Biochemist: This site on a glutaredoxin domain-containing protein is mostly helical, with arginines and lysines interspersed among glutamates and hydrophobic side chains. How does an antibody Fv accommodate that mixture?

The target is: MLEIFGWDPEDFRCGPCLKAKRLAETRGMVYDFIPLAKEKIEENHALNREELEKRMAEHAIELKTLPQIFFDGKLIGGFDDFKAKIQALEEERWNRM

The starting Fv is: VH: QVQLQQWGAGLLKPSETLSLTCAVYGGSISGHFWSWIRQPPGKGLEWIGEINPSGGTDYNPSLKSRVTMSVDTSKNQFSLKVSSVTAADTAVYFCARDPTPAPVELVWGKGTTVTVSS VL: QSVLTQPPSASGTPGQRVSISCSGSSSDFGPPQVWWYQQLPGTAPKLLIFYNNQRPSGVPDRFSGSKSGTSASLAISGLRSEDEADYYCAAFDLSDDGYVFGTGTKVTVL

Backbone model:
């Protein structure tokens, strides 16, 4: 299960957040998008930030940027990390054929 | 219902800069990627590039050195420039909303014919 | 950059089934998701199929898509004269962070 913590598009324009959603969709991966807010913070955004900070701390990582992507509860990282992991898996698939 | 209207100069001389604009109606630019696609006469579709609402771009590598896209969120518009045009840039140019991320409501402009004289 | 190859043409008589293939040309290509577009003469392309095999509202079920390994296929069953058009597959090329269109197939109804 893929989880994408990212900026709420109604609050903040985040290119990498959109790229993460697109990468998941273009590779047929089901995902949840979990919004945080920068300016117009509502109760759900605050709860989501608290949860993300807790999960990042469990990986001994300080939250610095969004998006942050998890797969089956395991931290992948930001969009560049997510892209690199997908590229590596696709290259392994071809090399095994 | 999202609708796209596009405009710009359709007749250019070699070495000029192609400039096209696409306006978005019935929806916001935010939350989506926006593309330009072209089709030379009698030929297939060629993706030129895309822009996100924060201004980040990705371009077709074969065109990257000559292409600039921009977005004006206050006008709900995005634009394409292709510098140093030649006859090879003669095509119908379409603006479009990318099919990802969801929702998968596909929207294309009606196209603008651009002719580069010899 | 990846290339999506399609046959340049396909034809059939009314009522027949026509299939169009779409395949990648490199070892790093084989996107999990493929889009199909129909372009009637003189018009902008129209989405027929997304995510390999799903139809948008308003697209008849005689249009179907499938994907197996590194190859995708669009099938048109019950071919009609109005299906005479150009058809393009498309996929997202992760290497270039952009979409790639297939080379296109002209379908002729005989």
């Amino acid at each position: 299960m893929l989880e994408i913590f990212g900026w709420d598009p109604e609050d903040f324009r985040c290119g990498p957040c959109l790229k993460a959603k697109r990468l998941a969709e273009t590779r047929g991966m089901v995902y949840d998008f979990i919004p945080l807010a920068k300016e117009k913070i509502e109760e759900n955004h605050a709860l989501n930030r608290e949860e993300l900070e807790k999960r990042m701390a469990e990986h001994a990582i300080e939250l610095k940027t969004l998006p942050q992507i998890f797969f089956d509860g395991k931290l992948i990282g930001g969009f560049d990390d997510f892209k690199a992991k997908i590229q590596a898996l696709e290259e392994e698939r071809w090399n095994r054929m | 219902q999202v609708q796209l209207q596009q405009w710009g100069a359709g007749l250019l001389k070699p070495s000029e800069t192609l400039s096209l604009t696409c306006a978005v109606y019935g929806g916001s630019i935010s939350g989506h990627f926006w593309s330009w696609i072209r089709q030379p006469p009698g030929k297939g579709l060629e993706w030129i590039g895309e822009i996100n609402p924060s201004g980040g771009t990705d371009y077709n590598p074969s065109l990257k050195s000559r292409v600039t896209m921009s977005v004006d969120t206050s006008k709900n518009q995005f634009s394409l420039k292709v510098s140093s045009v030649t006859a090879a840039d003669t095509a119908v140019y379409f603006c479009a909303r990318d099919p990802t991320p969801a929702p998968v409501e596909l929207v294309w402009g009606k196209g603008t014919t651009v002719t580069v004289s010899s | 950059q990846s290339v999506l190859t399609q046959p340049p043409s396909a034809s059939g008589t009314p009522g027949q089934r026509v299939s169009i293939s779409c395949s990648g040309s490199s070892s790093d290509f084989g996107p999990p998701q493929v889009w199909w577009y129909q372009q009637l003469p003189g018009t902008a392309p129209k989405l027929l199929i997304f995510y390999n095999n799903q139809r948008p509202s308003g697209v008849p079920d005689r249009f179907s898509g499938s994907k197996s390994g590194t190859s995708a296929s669009l099938a048109i069953s019950g071919l009609r004269s109005e299906d005479e058009a150009d058809y393009y597959c498309a996929a997202f090329d992760l290497s270039d962070d952009g979409y790639v269109f297939g080379t296109g197939t002209k379908v002729t109804v005989l």

Structural biologist: We can compare substitutions against the template, meaning the best design so far. All structures and outcomes here are computed, not measured. Numbering runs sequentially along each chain; binder residues carry VH or VL, and the others belong to the target.

Biochemist: Does VH N52D, in CDR-H2, bind more tightly than the starting design?

Structural biologist: Yes, it is predicted to. The asparagine only grazes G15 and L18, whereas the aspartate rests against G15. No salt bridge appears, but a negative charge plausibly suits this basic surface. The substitution enters the template.

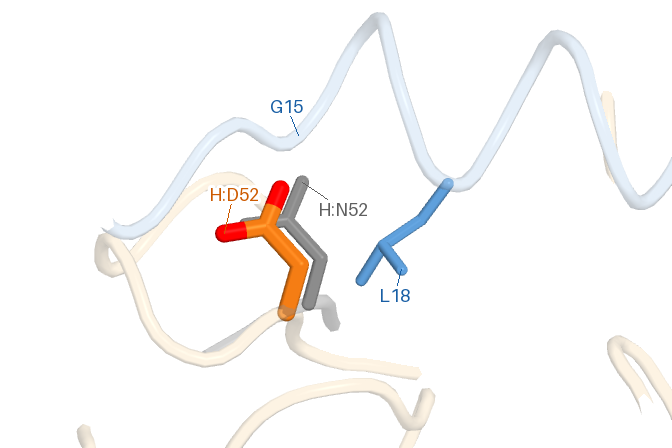
VH N52D beside target G15 and L18, with the old side chain gray, the new one orange and target residues blue. These views use one predicted model apiece and draw its polar contacts as dashes; some don't hold up in repeat predictions, and the text doesn't count them.

Biochemist: With VL P31S, in CDR-L1, does the binder become less sticky?

Structural biologist: No, it is modelled as about equally sticky. Serine exchanges proline's faint contacts with T26 and R27 for packing against E90, apparently an even trade. The template keeps proline.

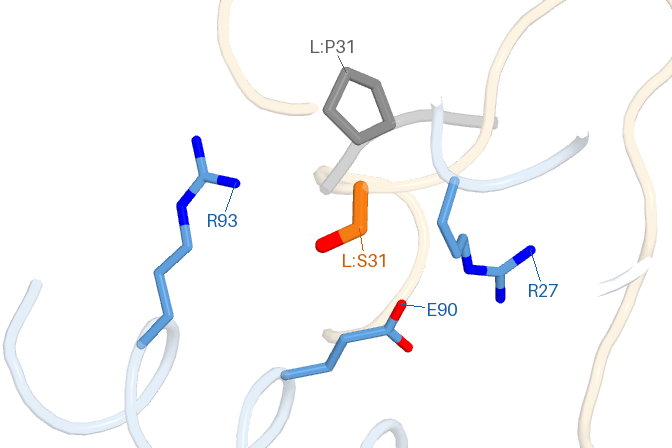
VL P31S with target R27, E90 and R93.

Biochemist: Does VH S30N, in CDR-H1, weaken or strengthen binding?

Structural biologist: It strengthens predicted binding. Serine scarcely reaches P9 and R13, while the longer asparagine hydrogen-bonds to E10 and R13. An amide both donates and accepts hydrogen bonds, which probably suits a loop bearing both charges. VH D52 loses its packing against G15, and VH P53 against L18, yet the substitution is carried forward.

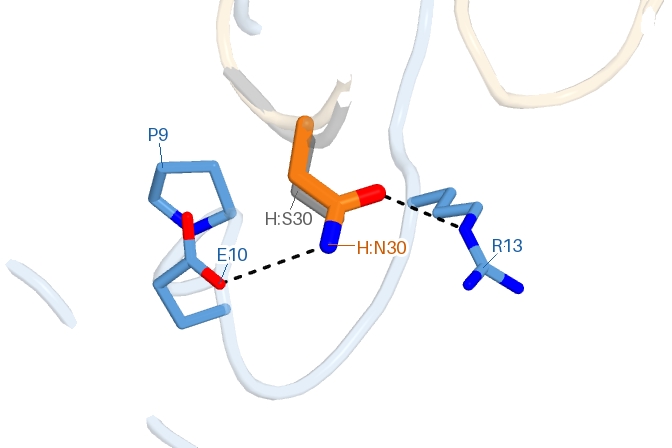
VH S30N with target P9, E10 and R13.

Biochemist: Does VH E50D in CDR-H2, together with VL P32A in CDR-L1, bind more tightly than the template?

Structural biologist: Yes, computed binding is tighter, and both are kept. The shorter VH D50 preserves the salt bridge to R22. VL A32 only brushes T26 and R27, where proline lay against R27, but neighbouring VL P31 now packs on that arginine, and VH T100 gains contact with T26. Either a better-fitting acid or a resettled loop could be responsible; this trial cannot separate them.

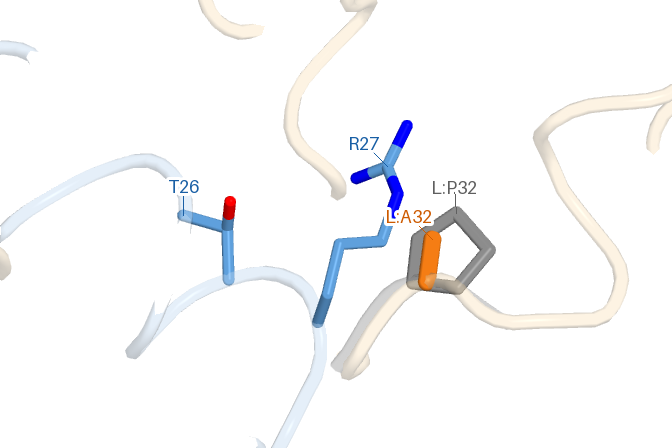
VL P32A with target T26 and R27.

Biochemist: Is the binder less sticky with VL Q33N, in CDR-L1?

Structural biologist: No, it should be about as sticky. The shorter amide gives up packing against R27 and G28 and hydrogen-bonds to the E25 backbone. Packing and a backbone-to-backbone hydrogen bond with T26 both survive, which may be what matters. Glutamine stays.

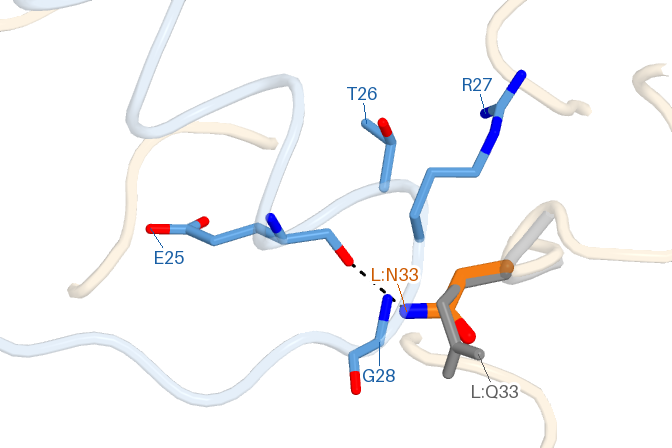
VL Q33N with target E25, T26, R27 and G28.

Biochemist: Do VH T100R in CDR-H3 and VL A32H in CDR-L1 together weaken or strengthen binding?

Structural biologist: They weaken predicted binding greatly. Threonine nestles against R22, E25 and T26; arginine replaces all that with a salt bridge to E25. Histidine, like alanine, hardly touches R27. VH P101 also loses contact with L18, and VL P31 with R27. Extra bulk may disrupt a close fit, and a positive charge near R22 may add repulsion, but neither substitution can be blamed alone. Both are dropped.

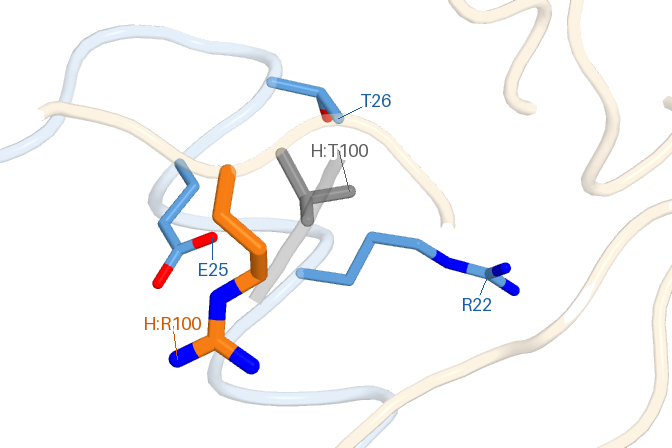
VH T100R with target R22, E25 and T26.

Biochemist: Does VL D28N, in CDR-L1, give tighter binding?

Structural biologist: No, modelled binding is essentially unchanged. Aspartate makes a salt bridge and a backbone hydrogen bond with R27, but sits near the like-charged E90. Neutral asparagine merely skims R27, so lost attraction and relieved repulsion may cancel. The template retains aspartate.

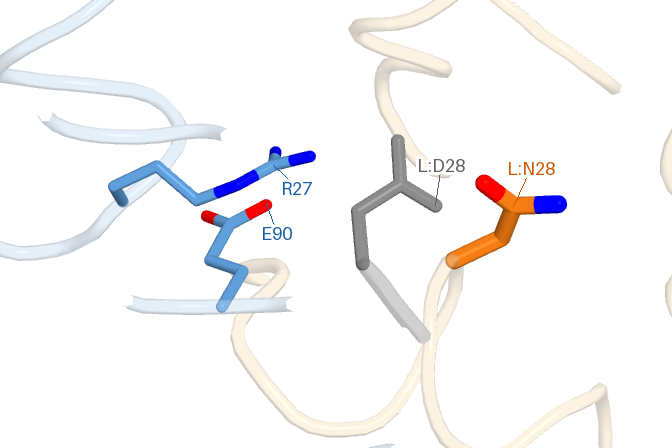
VL D28N with target R27 and E90.

Biochemist: Does VL L94I, in CDR-L3, make the binder less sticky?

Structural biologist: No, predicted stickiness is similar. Both isomers lie against L23, K83 and Q87. Isoleucine trades I86 for R27 and adds a backbone hydrogen bond with K83. The patch seems to accept either aliphatic shape, and leucine remains.

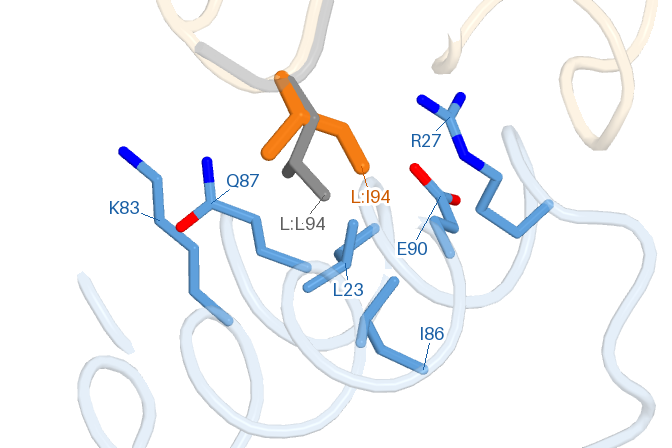
VL L94I with target L23, R27, K83, I86, Q87 and E90.

Biochemist: Does VL D97E, also in CDR-L3, weaken or strengthen binding?

Structural biologist: Neither; computed binding holds steady. Aspartate pairs with K83, while the longer glutamate bridges K19 and K83 and packs against F79 and K83. However, VH D58 loses its salt bridge to K19, and VH D98 its bridge to R22. The charge pairs seem redistributed without net gain, so aspartate stays.

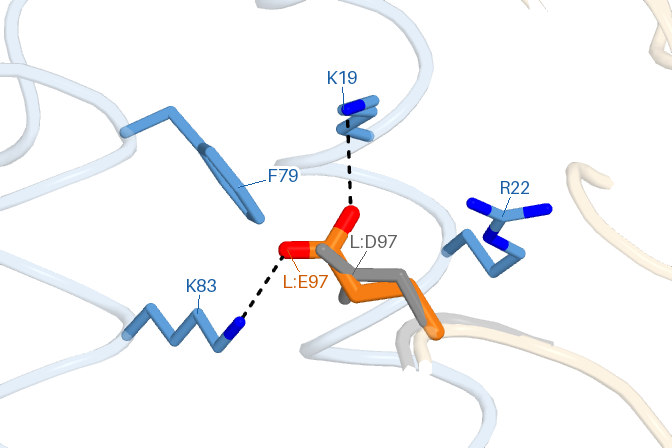
VL D97E with target K19, R22, F79 and K83.

Biochemist: And does VL D97S bind more tightly than the template?

Structural biologist: No, the prediction is essentially unchanged. Serine forfeits the K83 salt bridge and only grazes R22, while VL L94 gains contact with R27. That bridge may be worth little, as is common when water competes for the charges. Serine is not adopted.

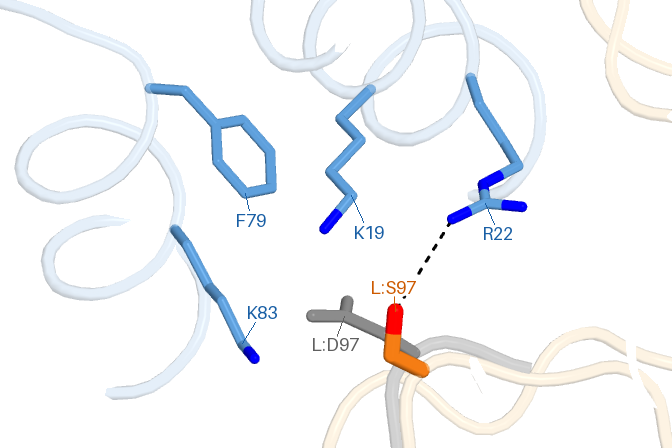
VL D97S with target K19, R22, F79 and K83.

Biochemist: With VL G30F and VL P31S together in CDR-L1, is the binder less sticky?

Structural biologist: No, it is expected to stick about equally well. Glycine has no stable contact, whereas phenylalanine reaches R93 and M97. Serine keeps proline's contact with E90, loses R27 and hydrogen-bonds to R93. The contacts don't explain why these additions bring no gain. Neither is kept.

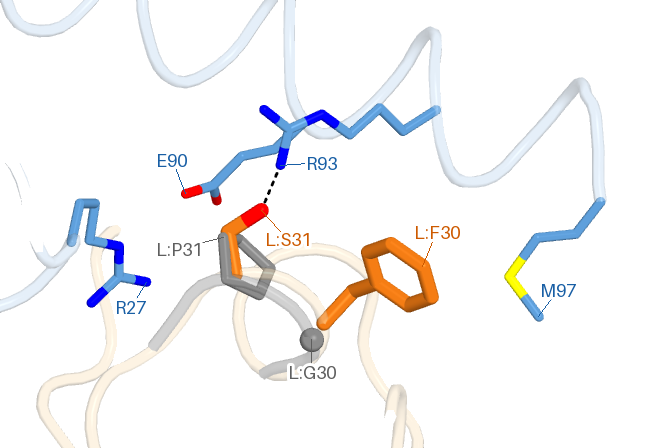
VL G30F and VL P31S with target R27, E90, R93 and M97.

Biochemist: Does VH D58G, in CDR-H2, weaken or strengthen binding?

Structural biologist: Neither, by prediction. Glycine loses the K19 salt bridge and makes no lasting contact. VL D97 switches from K83 to K19 and R22, suggesting that one acid can cover for another. The template is unchanged.

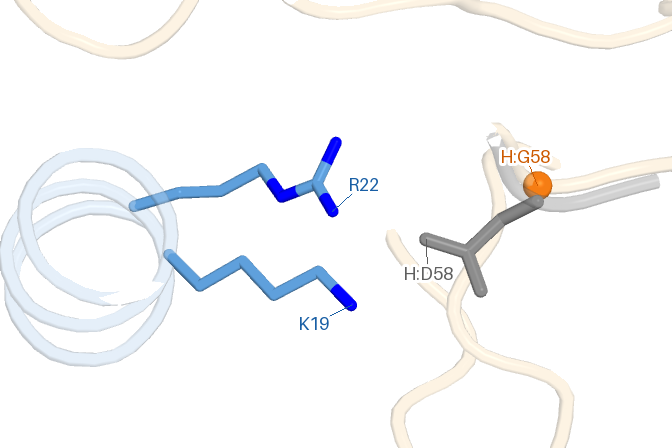
VH D58G with target K19 and R22.

Biochemist: Does VL Q33T in CDR-L1, combined with VL Y99E in CDR-L3, tighten binding?

Structural biologist: No, computed affinity is about the same. Threonine loses R27 and G28 but keeps the packing and backbone pairing with T26, adding a hydrogen bond to that backbone. Tyrosine only brushes R22 and T26, and glutamate finds no consistent partner. Packing elsewhere shows both gains and losses. Again the hold on T26 may suffice, and neither substitution is retained.

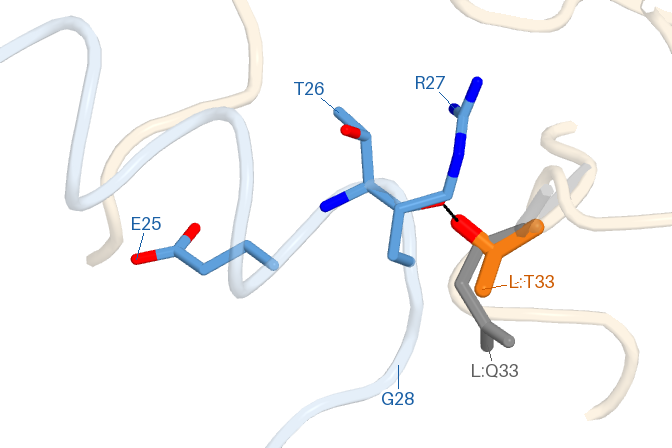
VL Q33T with target E25, T26, R27 and G28.

Biochemist: Is VL Y51H, in CDR-L2, less sticky?

Structural biologist: No, it is modelled as comparably sticky. Histidine loses tyrosine's hydrogen bond to E25 but still lies against that residue, so the bond appears dispensable. Tyrosine stays.

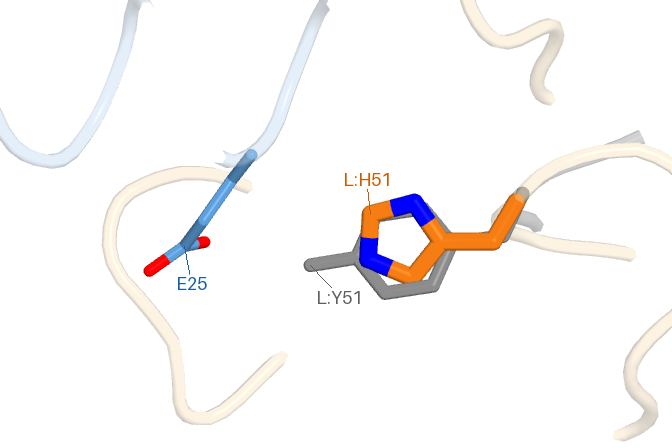
VL Y51H with target E25.

Biochemist: Does VL P31K weaken or strengthen binding?

Structural biologist: Neither; predicted binding is steady. Proline's contacts with R27 and E90 give way to lysine packing against R93, despite their like charges. Together with the serine result, that suggests a tolerant position. Proline remains.

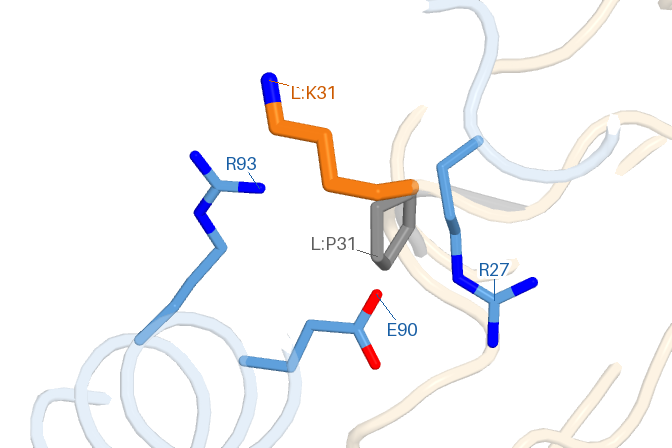
VL P31K with target R27, E90 and R93.

Biochemist: Which design comes out best overall?

Structural biologist: The one carrying VH S30N, VH E50D, VH N52D and VL P32A. It is predicted to bind far better than the start, with a confidently modelled interface.

Its sequence is: VH: QVQLQQWGAGLLKPSETLSLTCAVYGGSINGHFWSWIRQPPGKGLEWIGDIDPSGGTDYNPSLKSRVTMSVDTSKNQFSLKVSSVTAADTAVYFCARDPTPAPVELVWGKGTTVTVSS VL: QSVLTQPPSASGTPGQRVSISCSGSSSDFGPAQVWWYQQLPGTAPKLLIFYNNQRPSGVPDRFSGSKSGTSASLAISGLRSEDEADYYCAAFDLSDDGYVFGTGTKVTVL

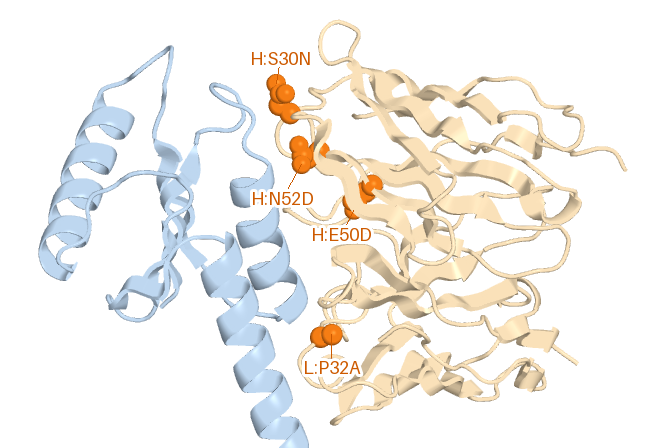
The whole final complex, with the target pale blue, the binder pale orange and side chains that differ from the start as orange spheres.

Biochemist: So what does this target want from a binder?

Structural biologist: The predictions favor an amide at VH 30 for E10 and R13, and an aspartate at VH 52 near G15. They also favor a short acid at VH 50, sharing R22 with VH D98, and alanine at VL 32, though those substitutions are supported only as a pair.

Along the helices, compact VH T100 fits against R22, E25 and T26, the backbone of VL 33 pairs with T26, and an aliphatic residue at VL 94 covers L23. The aromatics VH F33, VL W35 and VL F92 supply further packing, although no trial tests them.

The predictions argue against combining bulky residues at VH 100 and VL 32, at least arginine with histidine. They also offer little reward for reaching toward R93 or rearranging salt bridges around K19 and K83.